Mutations at the interface of a nanobody and a cyanobacterial anti-sigma factor antagonist

The starting design was a 113-residue nanobody that laid its three CDR loops against a largely helical surface of an anti-sigma factor antagonist from Cyanophyceae. All structures, and all gains, losses and neutral effects described here, were computational estimates rather than measurements.

Target sequence: MSVVVSTFQPMVIQPPETLDVSTAPVFQADLMAAIAASSADIWVDMAEVTSLDSAGLMALVTGLTRAQSLNREFYLCNVSSSARIVFELTQLDRIFAFKEESLPAKPLAA

Starting nanobody: QVQLQESGGGLVQAGGSLRLSCAASGNLSSLPVMGWYRQAPGKEREFVAAIIGDRYTYYADSVKGRFTISRDNAKNTVYLQMNSLKPEDTAVYYCASLGRDYWGQGTQVTVSS

The two are predicted to dock like this:
């Protein structure tokens, strides 16, 4: 076998419907704890996110910065067209990796 | 590769103001998230403020209403206006590019009572 495919299980986290000043601190804490608990790449599933402010954006940037310091990939997936425009207007599209499809194939122990 | 250099620190009495500058050697417009962190002696480095693009600002609760971050891409400079300074604001202040892992060398701010 040239690749050990069964060794990686992605870390997936889903922000709440509103990712704003009221929810971002808890989400950021959960994200940072999950990053610390695993060596897996990080996937942030944005499918439920309909409201996003500067606190929400900073929570995502904080996670990205931590993942980069640990040499791990950090992906945003299921980002709506309207949210994508916000990332473009803030130039965050220059630092985030967006995925067009949902989560990777089934987890290692599925 | 971008180098960041802070300036504007110094000694100030409580209630005073300072304006920190962060000069970038490269094209600042290519760095979408700029921020300030600080580290007091014996403490971990902590977040102070960030500016995302030219549109969103975000502040630590301890500095909200007193500090203002801004950027001037034409001058390749990021600023931190610090008003109503407290002794607790005493620290080395670092400029950083979040998401690109570029850091300045720091500037000392000392607030005396």
């Amino acid at each position: 076998m040239s690749v050990v495919v069964s060794t990686f299980q992605p870390m997936v986290i889903q922000p709440p419907e509103t990712l704003d000043v009221s929810t971002a601190p808890v989400f950021q804490a959960d994200l940072m704890a999950a990053i610390a608990a695993s060596s897996a790449d990080i996937w942030v599933d944005m499918a439920e996110v309909t409201s996003l402010d500067s606190a929400g954006l900073m929570a995502l940037v904080t996670g990205l910065t931590r993942a980069q310091s640990l040499n791990r990939e950090f992906y945003l997936c299921n980002v709506s067209s309207s949210a994508r425009i916000v990332f473009e207007l803030t130039q965050l599209d220059r630092i985030f990796a967006f995925k067009e499809e949902s989560l990777p194939a089934k987890p290692l122990a599925a | 590769q971008v180098q960041l250099q802070e300036s504007g620190g110094g000694l100030v009495q409580a209630g005073g103001s300072l304006r920190l500058s962060c000069a970038a050697s490269g094209n600042l417009s290519s760095l979408p998230v700029m921020g300030w962190y600080r580290q007091a002696p014996g403490k971990e480095r902590e977040f102070v403020a960030a500016i995302i693009g030219d549109r969103y600002t975000y502040y630590a609760d301890s500095v909200k209403g007193r500090f203002t971050i801004s950027r001037d891409n034409a001058k390749n400079t990021v600023y931190l206006q610090m008003n109503s300074l407290k002794p607790e604001d005493t620290a080395v202040y670092y400029c950083a590019s979040l998401g690109r892992d570029y850091w300045g060398q720091g500037t000392q701010v000392t607030v005396s009572s």

Numbering runs sequentially along each chain, not by an antibody scheme, and all mutations were in the nanobody. Its CDR2 and framework residue F47 gathered around target M58, while V33 and L98 met target V61. CDR1 reached target Q91, R94 and I95, and CDR3 formed hydrogen bonds to target T65, Q68 and R94. This design was the initial baseline, the best so far against which each variant was compared.

Y58W with L98P was expected to reduce affinity. In CDR2, Y58 had rested against target A55 and M58; in CDR3, L98 had covered target V61. The variant could not be placed reliably, so either the bulkier ring or proline's backbone constraint might have been responsible.

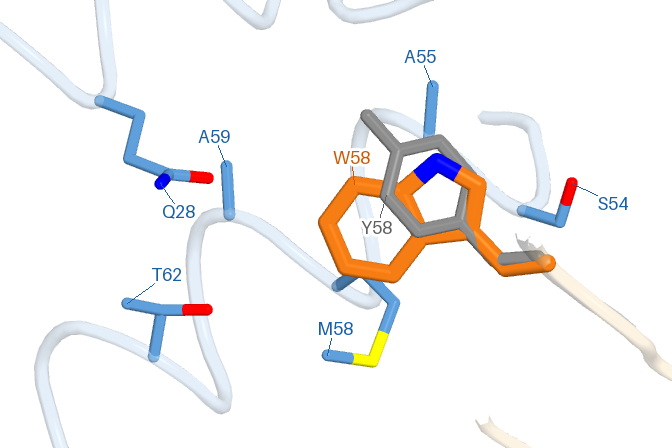
Y58W overlaid on the earlier pose near target A55 and M58, with the old side chain gray, the new one orange and target residues blue. Throughout, dashed lines are the polar contacts of just the one model drawn; some don't hold up in repeat predictions, and the text doesn't count them.

The CDR1 pair S29F and P32R gave a predicted loss. The S29 backbone had hydrogen-bonded to target R94, and P32 had nestled against target Q91 and I95. No dependable pose emerged, perhaps because arginine brought bulk and positive charge close to target R94.

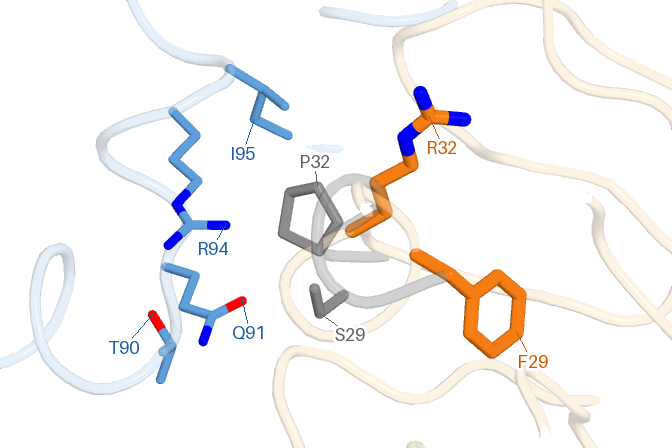
P32R and S29F overlaid on the earlier pose beside target Q91, R94 and I95.

S29N with L98T was disfavored by the calculation, and its placement was uncertain. Threonine, shorter and more polar than leucine, may have covered target V61 poorly, although its effect could not be separated from the change near target R94.

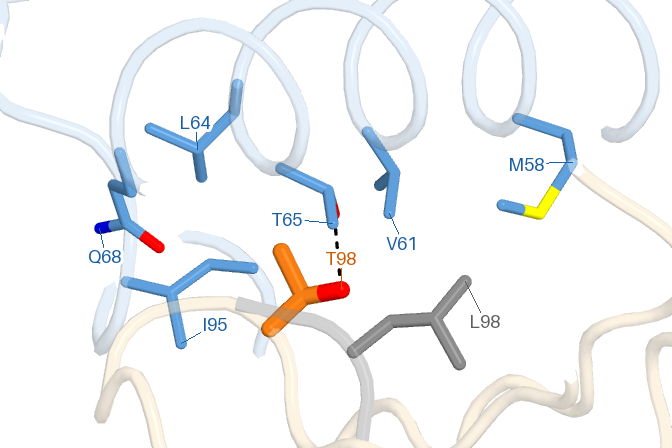
L98T near target M58, V61 and T65.

Y58I with R100V made the nanobody less likely to bind, by the model. These mutations removed the ring beside target A55 and M58 and shortened the CDR3 residue that had hydrogen-bonded to the backbone of target R94. Without a trustworthy pose, neither could be singled out.

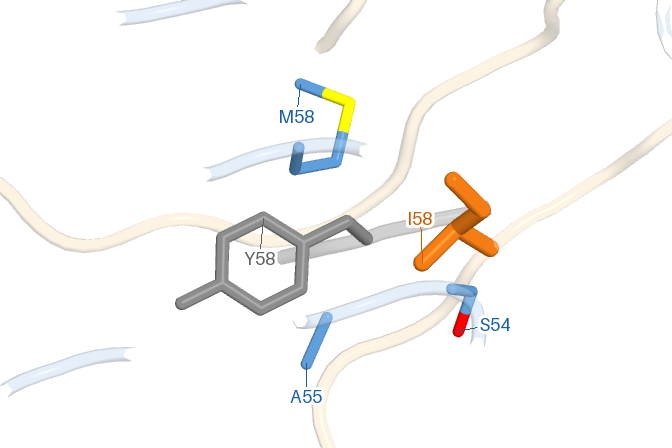
Y58I beside target S54, A55 and M58.

D101N was expected to enhance affinity. This CDR3 aspartate had made no stable target contact, whereas asparagine grazed target T65, Q68 and S69. Nanobody R100 gained contact with target I95, while T57 lost its backbone hydrogen bond to target S54. Removing the charge plausibly eased the approach to these neutral polar residues. The variant became the baseline.

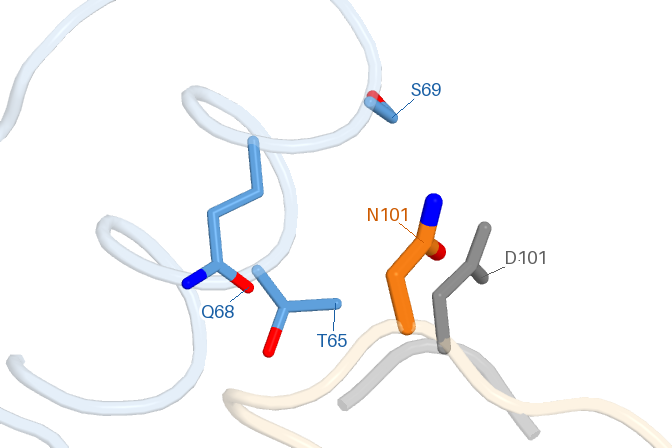
D101N near target T65, Q68 and S69.

With S29P and L98M, the modelled interaction became much stronger. P29 gave up the bond to target R94, but nanobody S30 gained one to target Q91. M98 reached target M58 as well as V61, and N101 settled against target Q68, although G99 lost its bond to target T65. Proline may have shaped CDR1 while flexible methionine fitted the hydrophobic surface, but their contributions were not separated. Both were carried forward.

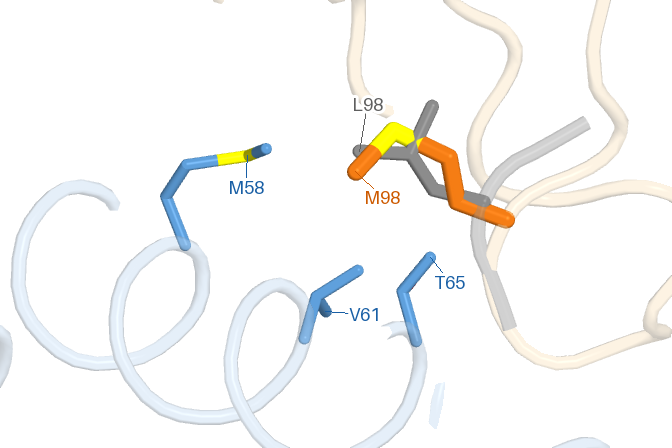
L98M beside target M58, V61 and T65.

Y58F with G99E produced a large predicted loss, with no reliable pose. In this baseline, Y58 hydrogen-bonded to target S54 and the A55 backbone, and the G99 backbone to target Q68. Phenylalanine lacked the hydroxyl for such bonds, and glutamate added bulk and charge to a close backbone contact.

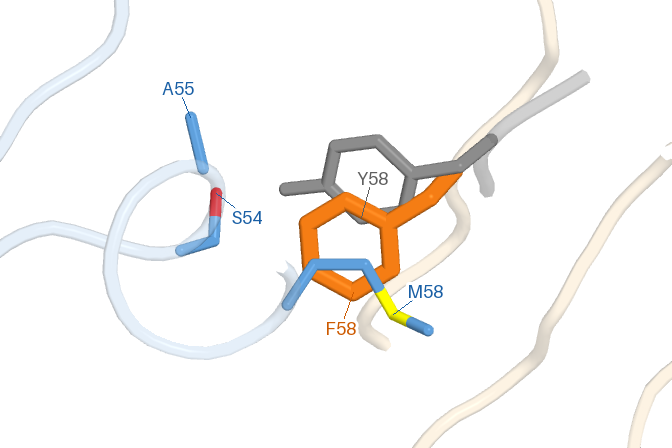
Y58F beside target S54, A55 and M58.

S30Y with N101R was strongly disfavored by the calculation. S30 had bonded to target Q91, and N101 had lain against target Q68. Larger residues may have crowded these polar contacts, though the complex was too uncertain to show this.

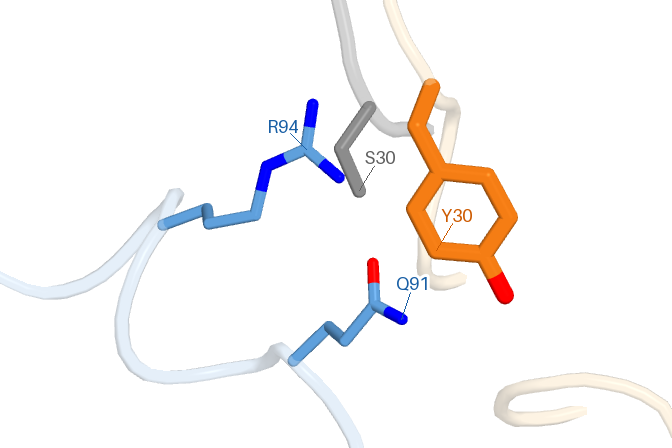
S30Y near target Q91 and R94.

Y58L alone was expected to reduce affinity sharply, and left no convincing pose. Leucine could offer hydrophobic contact to target M58 but could not replace tyrosine's side-chain hydrogen bonding around target S54 and A55, on which this baseline appeared to depend.

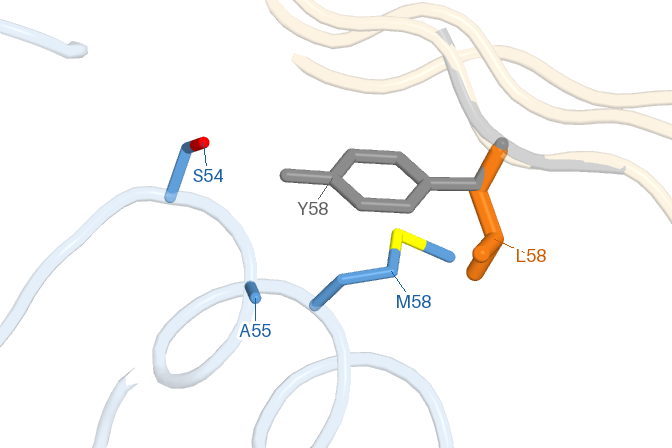
Y58L overlaid on the earlier pose beside target S54, A55 and M58.

V33K with M98Q made binding far less likely, by the model. V33 in CDR1 and M98 had both covered target V61, with M98 also touching target M58. The pose became unreliable, consistent with the cost of burying charged or polar groups against a hydrophobic patch.

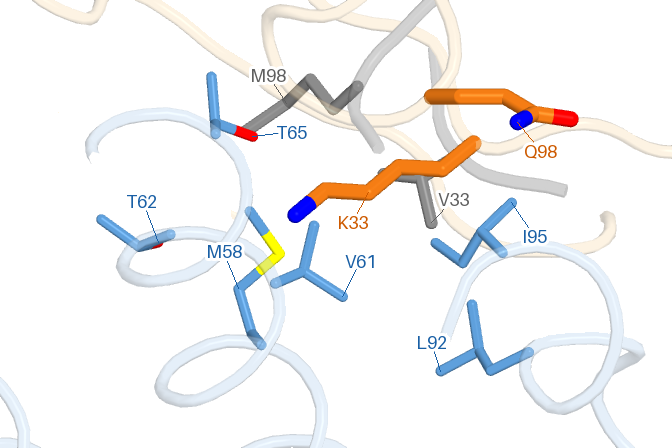
M98Q and V33K overlaid on the earlier pose near target M58 and V61.

For G99D, the predicted loss was large and the placement doubtful. Glycine had brought its backbone within bonding distance of target Q68. Since the variant containing glutamate here also fared badly, the position probably lacked room for a side chain, or at least an acidic one.

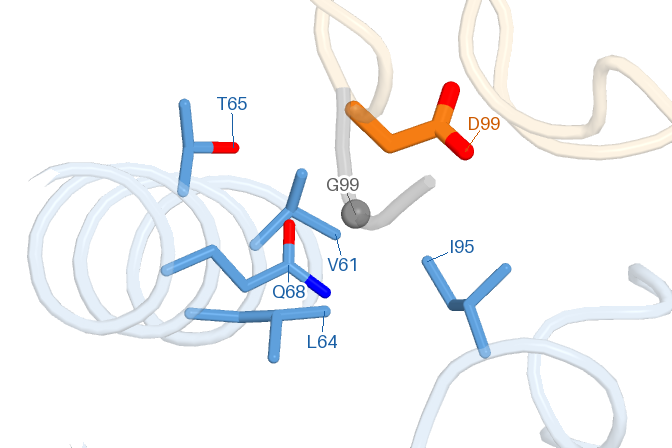
G99D near target L64, T65 and Q68.

P32N made the modelled interaction much weaker, with no well-defined complex. Proline had fitted against target Q91, L92 and I95. Asparagine presumably sacrificed both that nonpolar contact and the ring's restraint on CDR1.

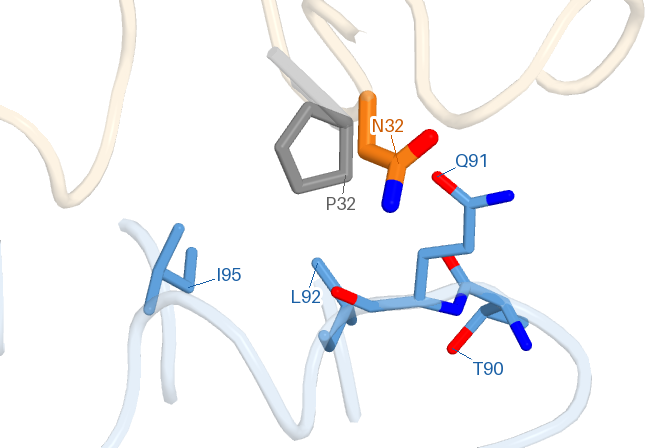
P32N overlaid on the earlier pose beside target Q91, L92 and I95.

The CDR2 pair A50P and Y56W was heavily disfavored by the calculation. A50 had touched target M58, and Y56 target S54. Proline could have distorted the strand, or tryptophan crowded the target helix; the uncertain pose did not distinguish these possibilities.

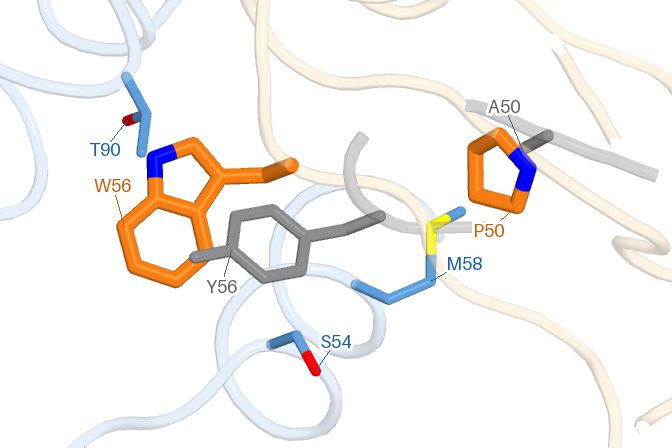
Y56W and A50P near target S54, M58 and T90.

R100Y with N101L brought a large predicted loss. Y100 nevertheless retained arginine's hydrogen bond to the backbone of target R94 and its contact with target I95, while L101 lay against target S69 instead of Q68. These modest differences did not explain the size of the effect.

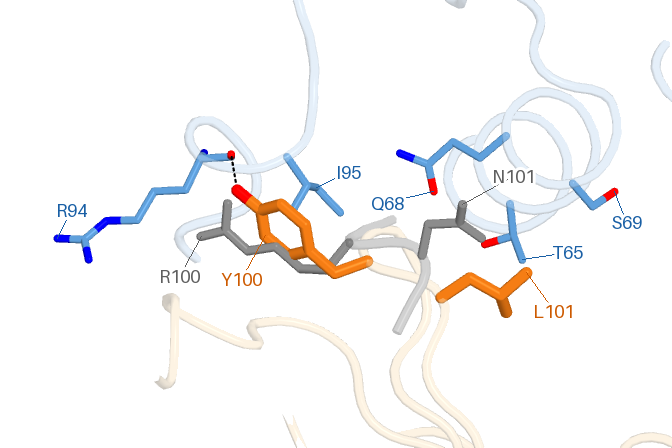
R100Y and N101L beside target Q68, S69, R94 and I95.

P32T was expected to reduce affinity greatly, and could not be positioned with confidence. Although threonine is similar to proline in size, it is polar and lacks the ring. Together with P32N, this suggested that the fit against target Q91, L92 and I95 relied on proline's shape or rigidity.

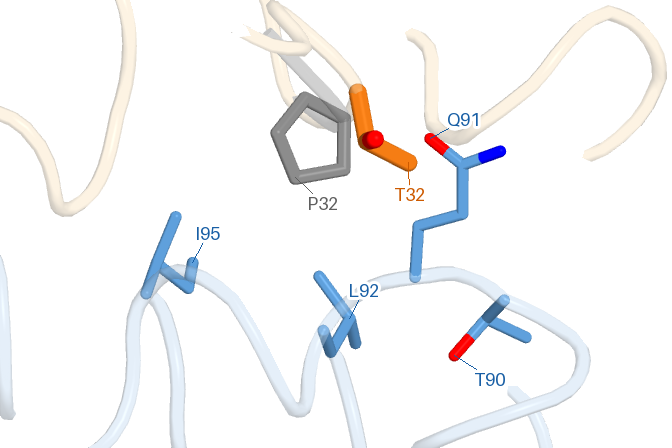
P32T overlaid on the earlier pose beside target Q91, L92 and I95.

With S30D and N101F, the nanobody was much less likely to bind, by the model, and its pose was unresolved. The small neutral partners of target Q91 and Q68 had become an acid and an aromatic ring. Nearby target R94 evidently offered no sufficient compensation for the pair.

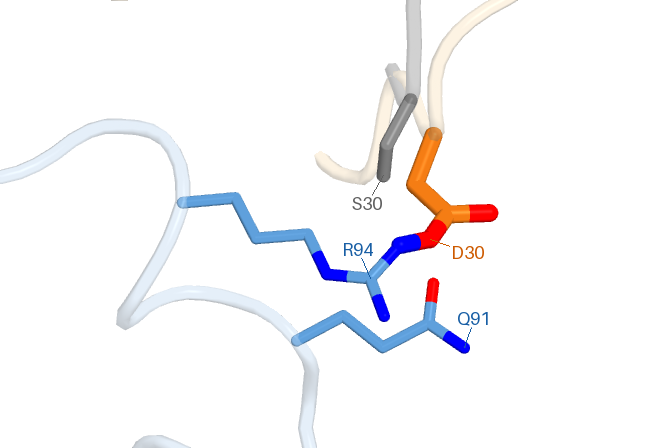
S30D near target Q91 and R94.

I52L with Y58L yielded a predicted gain. In CDR2, I52 had contacted only target M58, whereas L52 also reached target T90 and L92. L58 kept contact with target M58 without tyrosine's hydrogen bonds. Nanobody V33 gained contact with target M58 as A50 and M98 lost it, while Y37 met target T65 and Y56 met target A55. Because Y58L alone had been strongly disfavored, I52L made the difference in this context, probably by letting the hydrophobic surfaces settle differently. The pair entered the baseline.

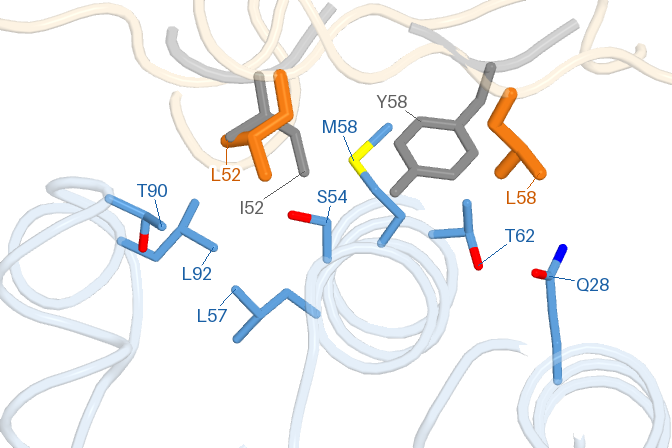
I52L and Y58L near target M58, T90 and L92.

G53L weakened the modelled interaction. This CDR2 glycine had made no persistent contact; leucine reached target T90, but neighboring L52 lost contact with target M58. The added bulk seemed to trade a central contact for a peripheral one.

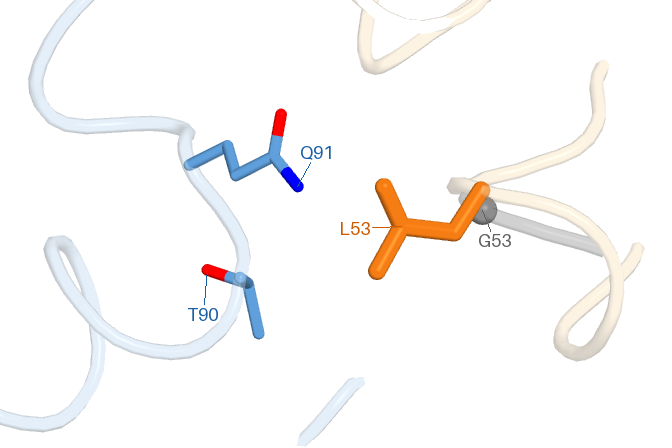
G53L beside target T90 and Q91.

V33N with L58V led to a large predicted loss and no credible pose. V33 had covered target M58 and V61, and L58 had touched target M58. Making one polar and shortening the other probably eroded the same hydrophobic patch.

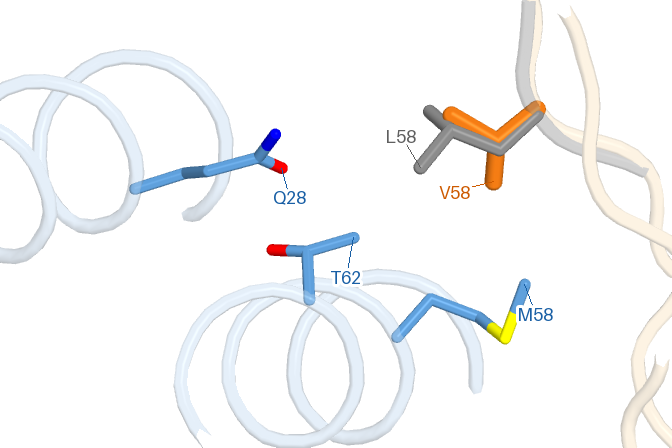
L58V overlaid on the earlier pose near target Q28, M58 and T62.

The best design overall carried S29P, I52L, Y58L, L98M and D101N. It had a confidently modelled interface and was far more likely to bind than the starting design, by the model.

Final nanobody: QVQLQESGGGLVQAGGSLRLSCAASGNLPSLPVMGWYRQAPGKEREFVAAILGDRYTLYADSVKGRFTISRDNAKNTVYLQMNSLKPEDTAVYYCASMGRNYWGQGTQVTVSS

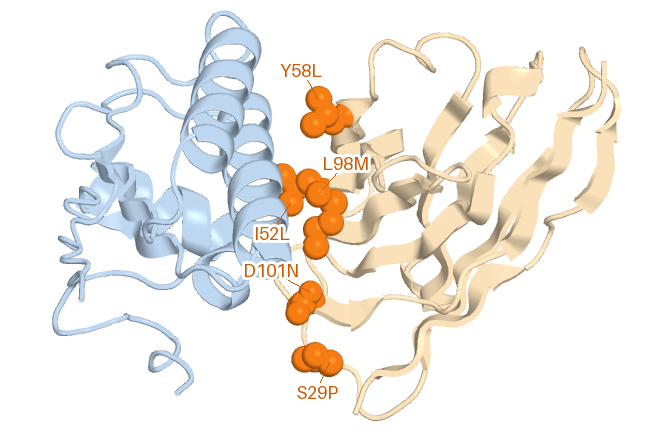
The final complex, with the target pale blue, the nanobody pale orange and side chains differing from the start shown as orange spheres.

For this target, the predictions favored hydrophobic side chains over the helical patch formed by its M58, V61 and L92, supplied by nanobody V33, L52, L58 and M98. Leucine at nanobody position 58 was favored only alongside L52; with I52, tyrosine was preferred. Around that core, the favored design placed P32 against target Q91, L92 and I95, Y56 against target S54 and A55, and framework Y37 and W103 against target T65. Its polar contacts came from small, neutral S30 at target Q91, G99 and N101 at target Q68, and R100 at the backbone of target R94. The calculations argued against replacing nanobody P32, adding bulk at G53 or placing an acid at G99. On the less direct evidence of paired mutations, they also disfavored polar residues at nanobody positions 33 and 98, and large ones at 30 and 101.